# Designing an antibody Fv against a Ligilactobacillus phage protein

Our target was a phage protein from Ligilactobacillus.

Target sequence: MDWEKFFKDVMNWMNAANIMLKNYPIDSAEYWKWVIDTTGRIEKRYDGHPLVVGIMVAIIRYQDEIAQDMIAKKESENAGVGV

Starting Fv, each chain numbered sequentially: VH: QVQLVQSGAEVKKPGSSVKVSCKASGGTYGFFFIGWVRQAPGQGLEWVGSVFSALGRTNYARKFQGRVTITADKSSNIAYMELTSLRFEDTAVYYCARGDPASSDDDDDDDDDYKEVWGQGTTVTVSS VL: QSALTQPPSASGSPGQSVTISCTGTYNGASGGSFESWYQQHAGKVPKLMIFEANKRPSGVPDRFSGSKSGNTASLTVSGLQAEDEADYYCSSYTYPRPIMVFGGGTKLTVL

The predicted pose of the binder on its target:
Amino acid sequence: MDWEKFFKDVMNWMNAANIMLKNYPIDSAEYWKWVIDTTGRIEKRYDGHPLVVGIMVAIIRYQDEIAQDMIAKKESENAGVGV
Amino acid sequence: QVQLVQSGAEVKKPGSSVKVSCKASGGTYGFFFIGWVRQAPGQGLEWVGSVFSALGRTNYARKFQGRVTITADKSSNIAYMELTSLRFEDTAVYYCARGDPASSDDDDDDDDDYKEVWGQGTTVTVSS
Amino acid sequence: QSALTQPPSASGSPGQSVTISCTGTYNGASGGSFESWYQQHAGKVPKLMIFEANKRPSGVPDRFSGSKSGNTASLTVSGLQAEDEADYYCSSYTYPRPIMVFGGGTKLTVL
């Protein structure tokens, strides 16, 4: 396991995510297609190594919570559902 | 190459529950969605629900909300769909499906080697 | 859940082109959704023919092509062959809340 290469891949992923987020909101289909595709490629590159998978999950879980909160807020506003 | 193998056919009574399994082999349940789709006899394809396996995030078709639970176990590479309060109209073939990213170069190039893999289907028959 | 509308049938002679429409695709923020087309022969598992509106998986002949304009996706089968006789389904899906809908299917007959 080449940890230096893996953590370079993580840094490159984070930088690419910042670029993607300039063009696509965090709750957009385009952003999440990119997330799924790129995290899947990293998993395959490292043969599903448990620590690699765990680190990538932690990174995207934070973003997923933000995206889900935004969707829930939009749905509440559109449906007219009060508190 | 990922292959999806589903559990065997089931015959159930109305009001009971069924739990269908979908085991991936030749790959891992990492960062993709696993969808469940059914087809009643002579009918079209109908989405039941999906799970994003890495996070356990689910979404269900409104028709099934409250009656379906979809889970994925990354350690065993098995996804499950449980449907409760079975009715005669739930008689169908139930499929699991997921995308299988190609093993070729996936840098910034678009990858036309993407393949979607479907399980063989599980026939669920609801009869008294 | 939104529904997708397909014609219930389509037909063509060998060598001709046939286009099947699918209307009602979700059109959210930056493009909103991703469309797929499936071929299903009688008694068989559906096979993915087109994904992301216009991309073709490896092993699918290039006579199958897809497009999307507005909320309508289209599948075109050129150089029609007897083995293309099947049911064709469109689907539309989105993220991060995974929503997927299917069209009612189109029975394609090769005359």

Every structure and outcome here was computed, and none has been tested experimentally.

## The first loops of both chains

Trial 1 made two edits, heavy chain (HC) Phe31 to Met and light chain (LC) Gly31 to Ser. The phenylalanine lay against Thr39, Glu43, Val53, Met56, Val57 and Ile60 of the target, whose residues I'll leave unprefixed. The glycine grazed Glu30.

The predicted hold was neither tighter nor looser, so the starting design remained the parent sequence, the one each trial built on. The serine made a backbone hydrogen bond with Ala29, while methionine let go of Val53, Met56, Val57 and Ile60. Perhaps gain and loss cancelled.

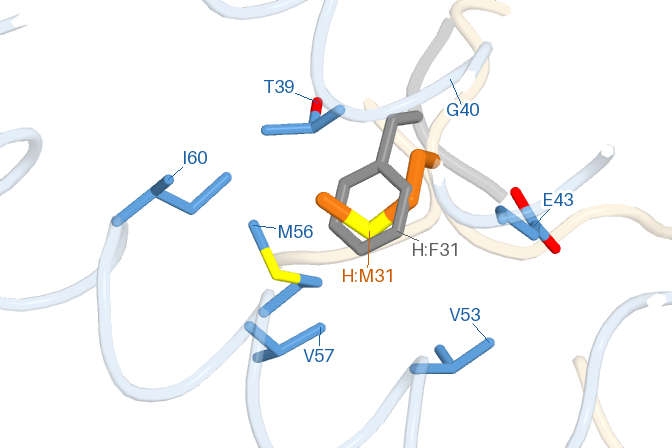
HC Phe31 to Met, old side chain gray and new orange, with target residues including Thr39, Glu43 and Val57 in blue. Only one of the repeated predictions is pictured each time, with dashes for its possible hydrogen bonds; some don't hold up in repeat predictions, and the text doesn't count them.

Trial 2 tried LC Gly28 to Leu and LC Gly32 to Leu. The first glycine had no lasting contact, and the second brushed Ala29 and Glu30.

These edits yielded a binder predicted to be tighter, which became the parent sequence. LC Leu32 settled against Glu30 and Lys33, while LC Leu28 only skimmed the surface. Leucine may have helped by covering the carbon stems of those charged residues, though neither edit was tested alone.

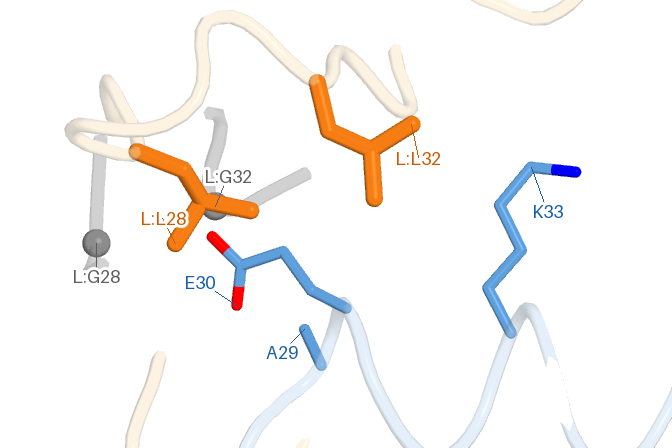
LC Gly28 to Leu and LC Gly32 to Leu, near Ala29, Glu30 and Lys33.

## The second and third loops

Trial 3 paired HC Ser103 to Trp with LC Tyr95 to Ile. The serine just reached Lys44, and the tyrosine rested on Ala29.

Honestly, this mutant looked like a large step backward in the prediction. Tryptophan found Gly40, Arg41 and Lys44, but isoleucine lost touch with the target. Either the tyrosine ring mattered or the bulky tryptophan carried a hidden cost.

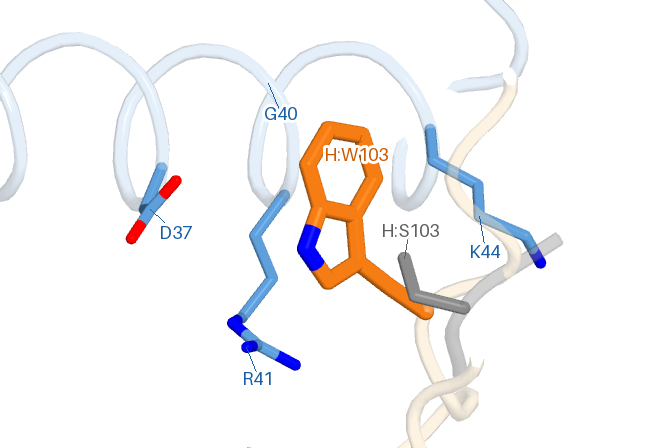
HC Ser103 to Trp, beside Gly40, Arg41 and Lys44.

Trial 4 brought HC Arg57 to Val and LC Ser30 to Arg. The arginine formed a salt bridge with Asp64 and leaned on Gln68, and the serine hydrogen-bonded to Glu30.

This variant was predicted to engage the target far less strongly than the parent sequence did. Both positions lost their contacts, and the binder shifted. Valine cannot pair with an acid, so the missing salt bridge was a plausible cause.

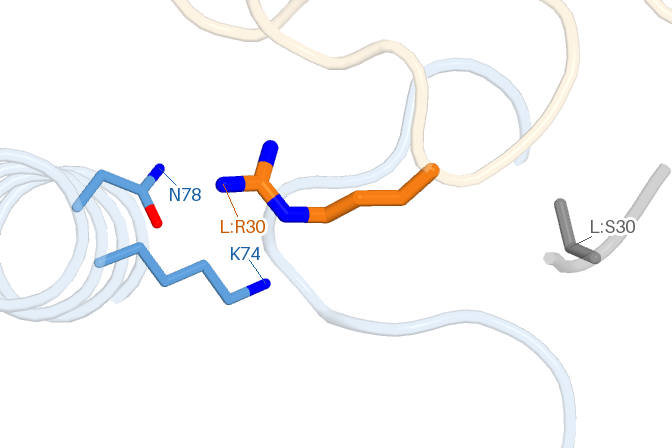
LC Ser30 to Arg, shown with Lys74 and Asn78.

In trial 5, the edits were LC Glu52 to Trp and LC Pro96 to Val. The glutamate had a salt bridge with Lys33, and the proline sat against Lys74.

The predicted effect was a much looser hold. In a shifted pose, tryptophan covered Glu30 and Lys33, and valine reached Asp27, Trp32, Ala67 and Ile71. That packing apparently could not replace the charge pair and the hydrogen bonds lost elsewhere.

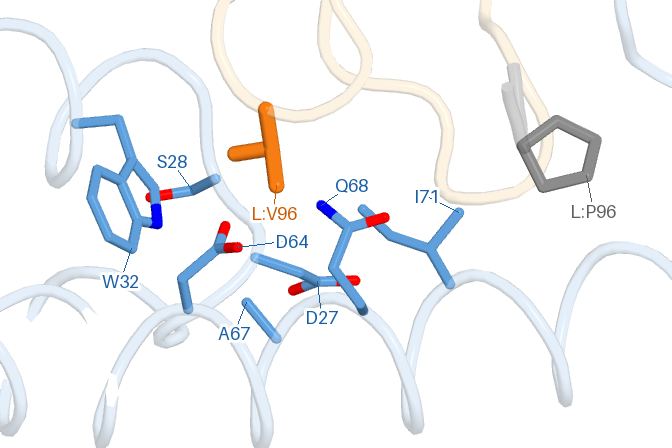
LC Pro96 to Val, among Asp27, Trp32, Gln68 and Ile71.

## The hydrophobic patch and its flanks

Trial 6 combined HC Phe31 to Met with HC Ser103 to Thr. The ring covered the patch around Val53 and Val57, and the serine grazed Lys44.

The pair yielded a binder modelled as far looser. Threonine still only grazed Lys44, while methionine gave up Gly40 and Val53, and some LC packing disappeared. A flexible chain may fill this patch less reliably than a flat ring.

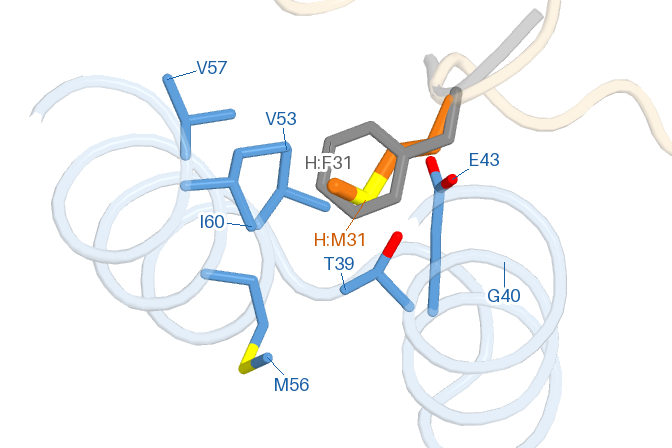
HC Phe31 to Met, facing Thr39, Gly40, Val53 and Val57.

Trial 7 tried HC Ala54 to Pro and LC Phe34 to Leu. The alanine lightly touched Val57 and Arg61, and the phenylalanine lay on Ala29 and Lys33.

Frankly, this mutant looked like a predicted improvement, and it became the parent sequence. Proline pressed against Val57, leucine added Glu30 to the old contacts, and HC Phe31 regained Ile60. Closer fit was the likely reason, perhaps aided by proline stiffening its loop.

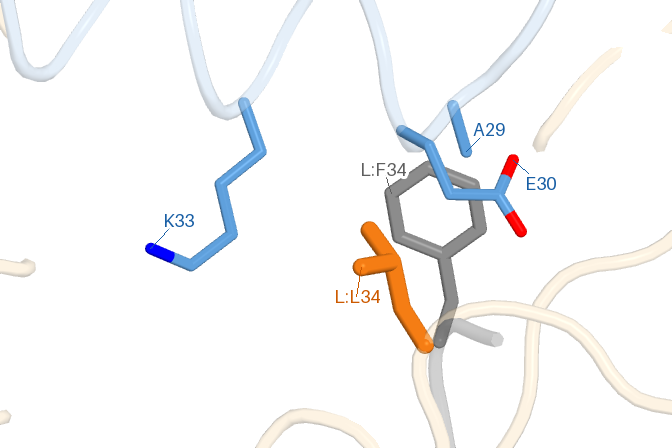
LC Phe34 to Leu, against Ala29, Glu30 and Lys33.

## The helix from Lys33 to Lys44

Trial 8 made the edits HC Tyr29 to Arg and HC Asp113 to Thr. The tyrosine skimmed Glu43, and the aspartate had no stable partner on the target.

In the computation, this variant engaged the target far less strongly than the parent sequence did. Arginine gained a backbone hydrogen bond to Glu43, but LC contacts with Glu30, Gln68 and Glu75 fell away. The local contacts did not explain so large a drop.

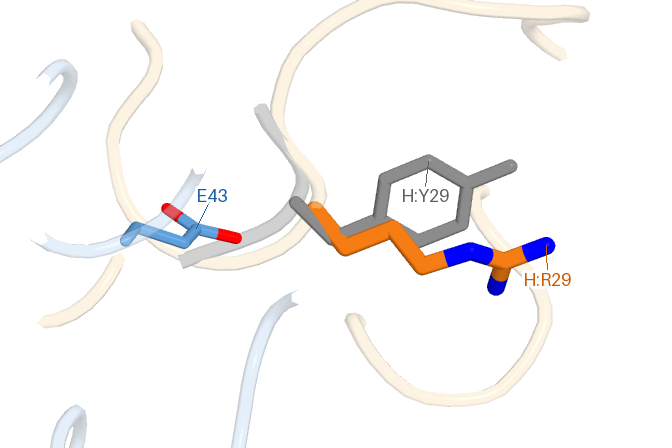
HC Tyr29 to Arg, beside Glu43.

Trial 9 took HC Pro101 to Tyr and HC Tyr114 to Lys. The proline touched Asp37 and hydrogen-bonded through its backbone to Lys44, and the tyrosine rested on Lys33.

The modelled hold came out looser. HC Tyr101 traded the proline's contacts for Ile36, and HC Lys114 held nothing. Proline may have shaped the loop, and a positive charge was probably a poor neighbour for Lys33.

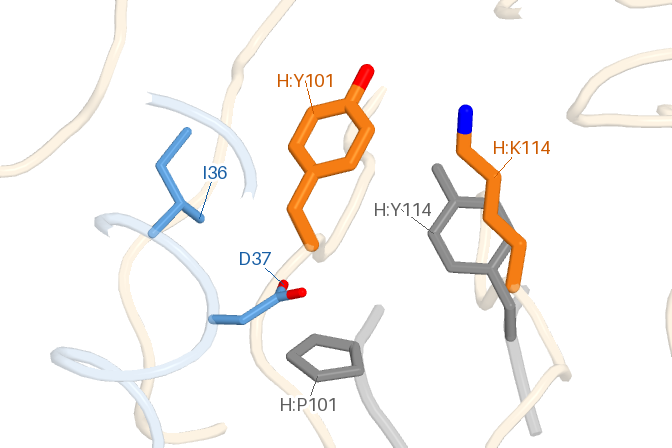
HC Pro101 to Tyr and HC Tyr114 to Lys, with Ile36 and Asp37.

Trial 10 paired HC Gly30 to Ser with HC Gly99 to Arg. The first glycine had a backbone hydrogen bond to Glu43, and the second made no consistent contact.

Together they yielded a binder expected to be tighter, and this became the parent sequence. The pose shifted, serine added a side-chain hydrogen bond to Glu43, and arginine formed a salt bridge with Asp37, although close to the like-charged Lys33. Either bond could have helped, as could replacing flexible glycines.

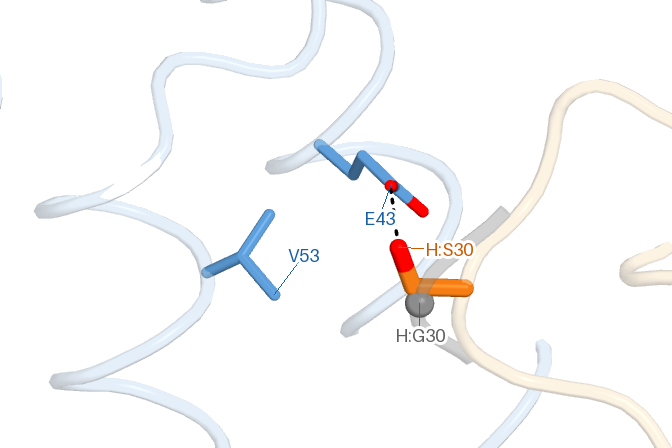
HC Gly30 to Ser, near Glu43 and Val53.

Trial 11 tried HC Ser30 to Arg and HC Phe32 to Tyr. The serine held Glu43, as we just saw, and the phenylalanine brushed Ile36.

Honestly, the prediction looked like a wash, and the parent sequence stayed. Arginine kept the backbone bond and lay along Glu43 and Val53, while tyrosine made no lasting contact. Serine's hydroxyl therefore seemed replaceable.

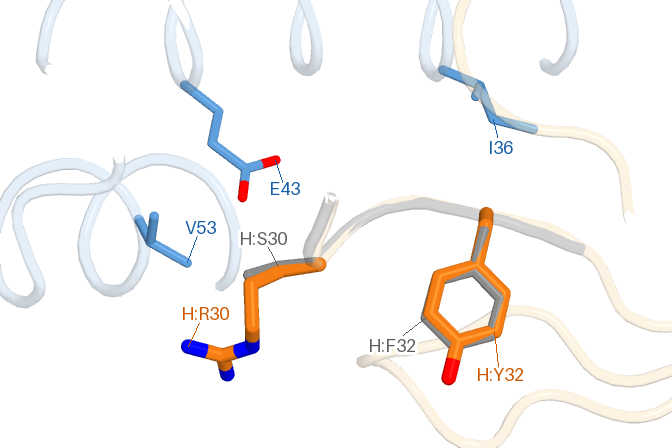
HC Ser30 to Arg and HC Phe32 to Tyr, with Ile36, Glu43 and Val53.

Trial 12 combined HC Phe31 to Met with HC Asp100 to Glu. The ring touched Thr39, Glu43, Val53, Val57 and Ile60, whereas the aspartate had no firm contact.

This variant was computed to engage the target less strongly than the parent sequence did. Glutamate scarcely reached Asp37, and methionine lost Val53, Val57 and Ile60. Again, poorer coverage of the hydrophobic patch was a likely cost.

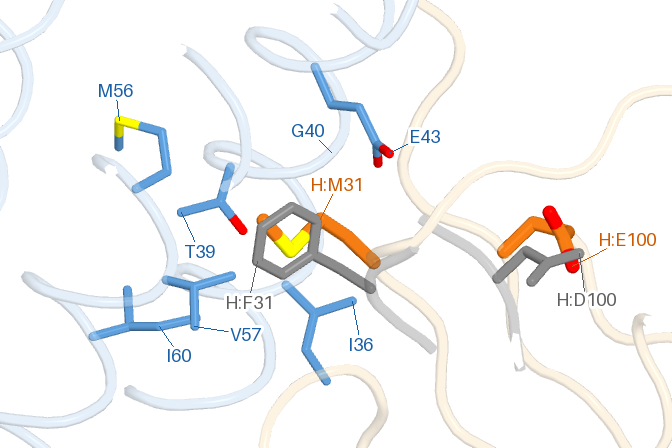
HC Phe31 to Met and HC Asp100 to Glu, with Thr39, Glu43, Val57 and Ile60.

## Around the rim

Trial 13 brought LC Ser33 to Met and LC Pro96 to Ile. The serine had no regular contact, and the proline leaned on Lys74.

The predicted hold was about the same, so neither edit was kept. The binder shifted, methionine grazed Ala29, and isoleucine met Trp32 and made a backbone hydrogen bond to Gln68. Tolerance of a branched residue here suggested that trial 5 had suffered more from losing LC Glu52.

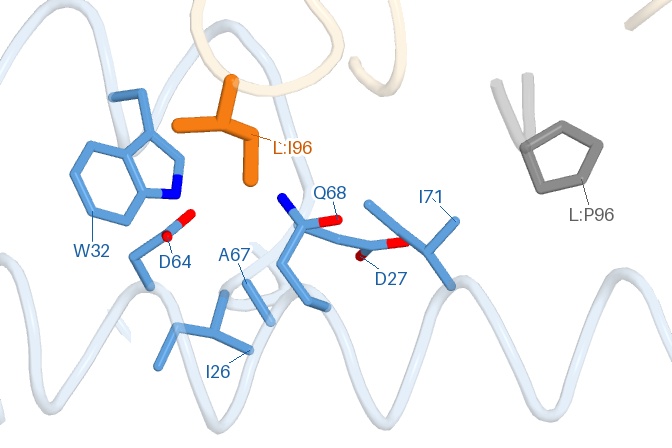
LC Pro96 to Ile, near Trp32, Gln68 and Ile71.

Trial 14 took HC Tyr29 to Phe and LC Tyr93 to Gln. These rings sat on Gly40 and Ala29, respectively.

The edits yielded a binder predicted to be looser. Phenylalanine kept Gly40, but both LC Gln93 and LC Leu34 came away from Ala29. Uncovering that small nonpolar residue probably hurt, though the hydroxyl of HC Tyr29 may also have mattered.

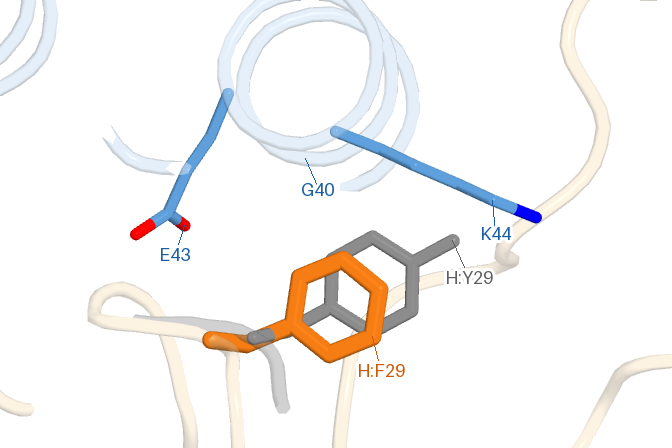
HC Tyr29 to Phe, by Gly40, Glu43 and Lys44.

Trial 15 paired HC Arg99 to Val with LC Ala29 to His. The arginine bridged to Asp37 near Lys33, and the alanine brushed Asn23 and Tyr24.

This mutant honestly looked like a predicted tie, leaving the parent sequence unchanged. Neither new residue held the target. Perhaps repulsion from Lys33 had offset the salt bridge, and trial 10 owed more to HC Ser30 or to simply replacing glycine.

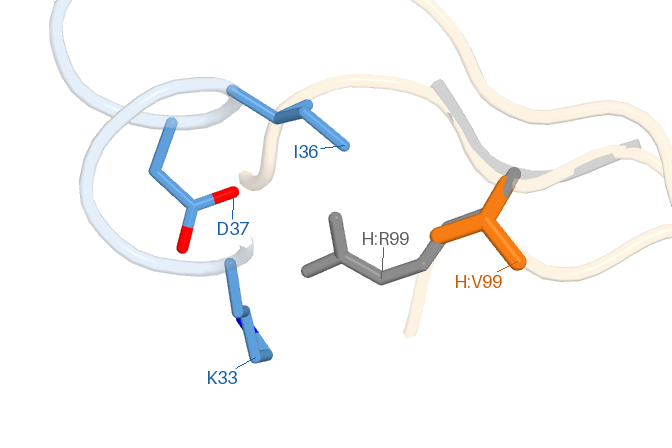
HC Arg99 to Val, with Lys33, Ile36 and Asp37.

## The whole interface

The best design carried the edits from trials 2, 7 and 10. It was predicted to bind far better than the start, with a confidently modelled interface.

Final sequence: VH: QVQLVQSGAEVKKPGSSVKVSCKASGGTYSFFFIGWVRQAPGQGLEWVGSVFSPLGRTNYARKFQGRVTITADKSSNIAYMELTSLRFEDTAVYYCARRDPASSDDDDDDDDDYKEVWGQGTTVTVSS VL: QSALTQPPSASGSPGQSVTISCTGTYNLASGLSLESWYQQHAGKVPKLMIFEANKRPSGVPDRFSGSKSGNTASLTVSGLQAEDEADYYCSSYTYPRPIMVFGGGTKLTVL

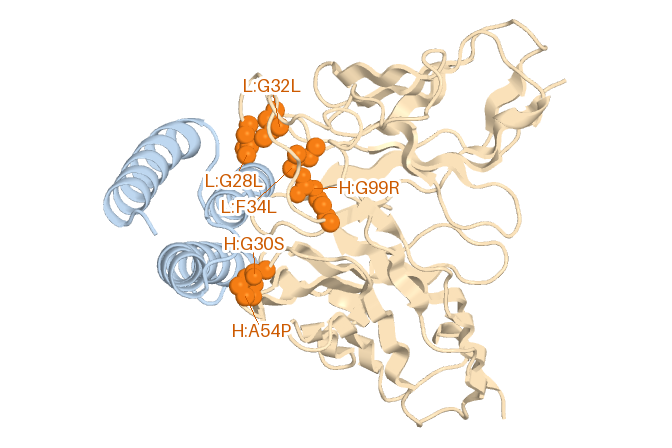
The final complex, with the target pale blue, the binder pale orange and the changed side chains as orange spheres.

So what did this target want? Edits always came in pairs, so these lessons are inferences. The predictions favored a hydrophobic centre, with an aromatic HC Phe31 over Val53, Val57 and Ile60, HC Phe33 and HC Phe52 on Ile36, and HC Pro54 and HC Leu55 alongside. They also favored LC Leu32, LC Leu34, LC Tyr93 and LC Tyr95 covering the stretch from Tyr24 to Lys33.

Around that packing, the favored designs paired HC Arg57 with Asp64, LC Glu52 with Lys33 and LC Arg97 with Glu75, and kept a backbone hydrogen bond from HC position 30 to Glu43. HC positions 30 and 99 and LC position 96 tolerated alternatives. The predictions argued against methionine at HC position 31, replacing HC Pro101 or the contacting tyrosines, and trading the salt bridges to Asp64 and Lys33 for hydrophobic side chains.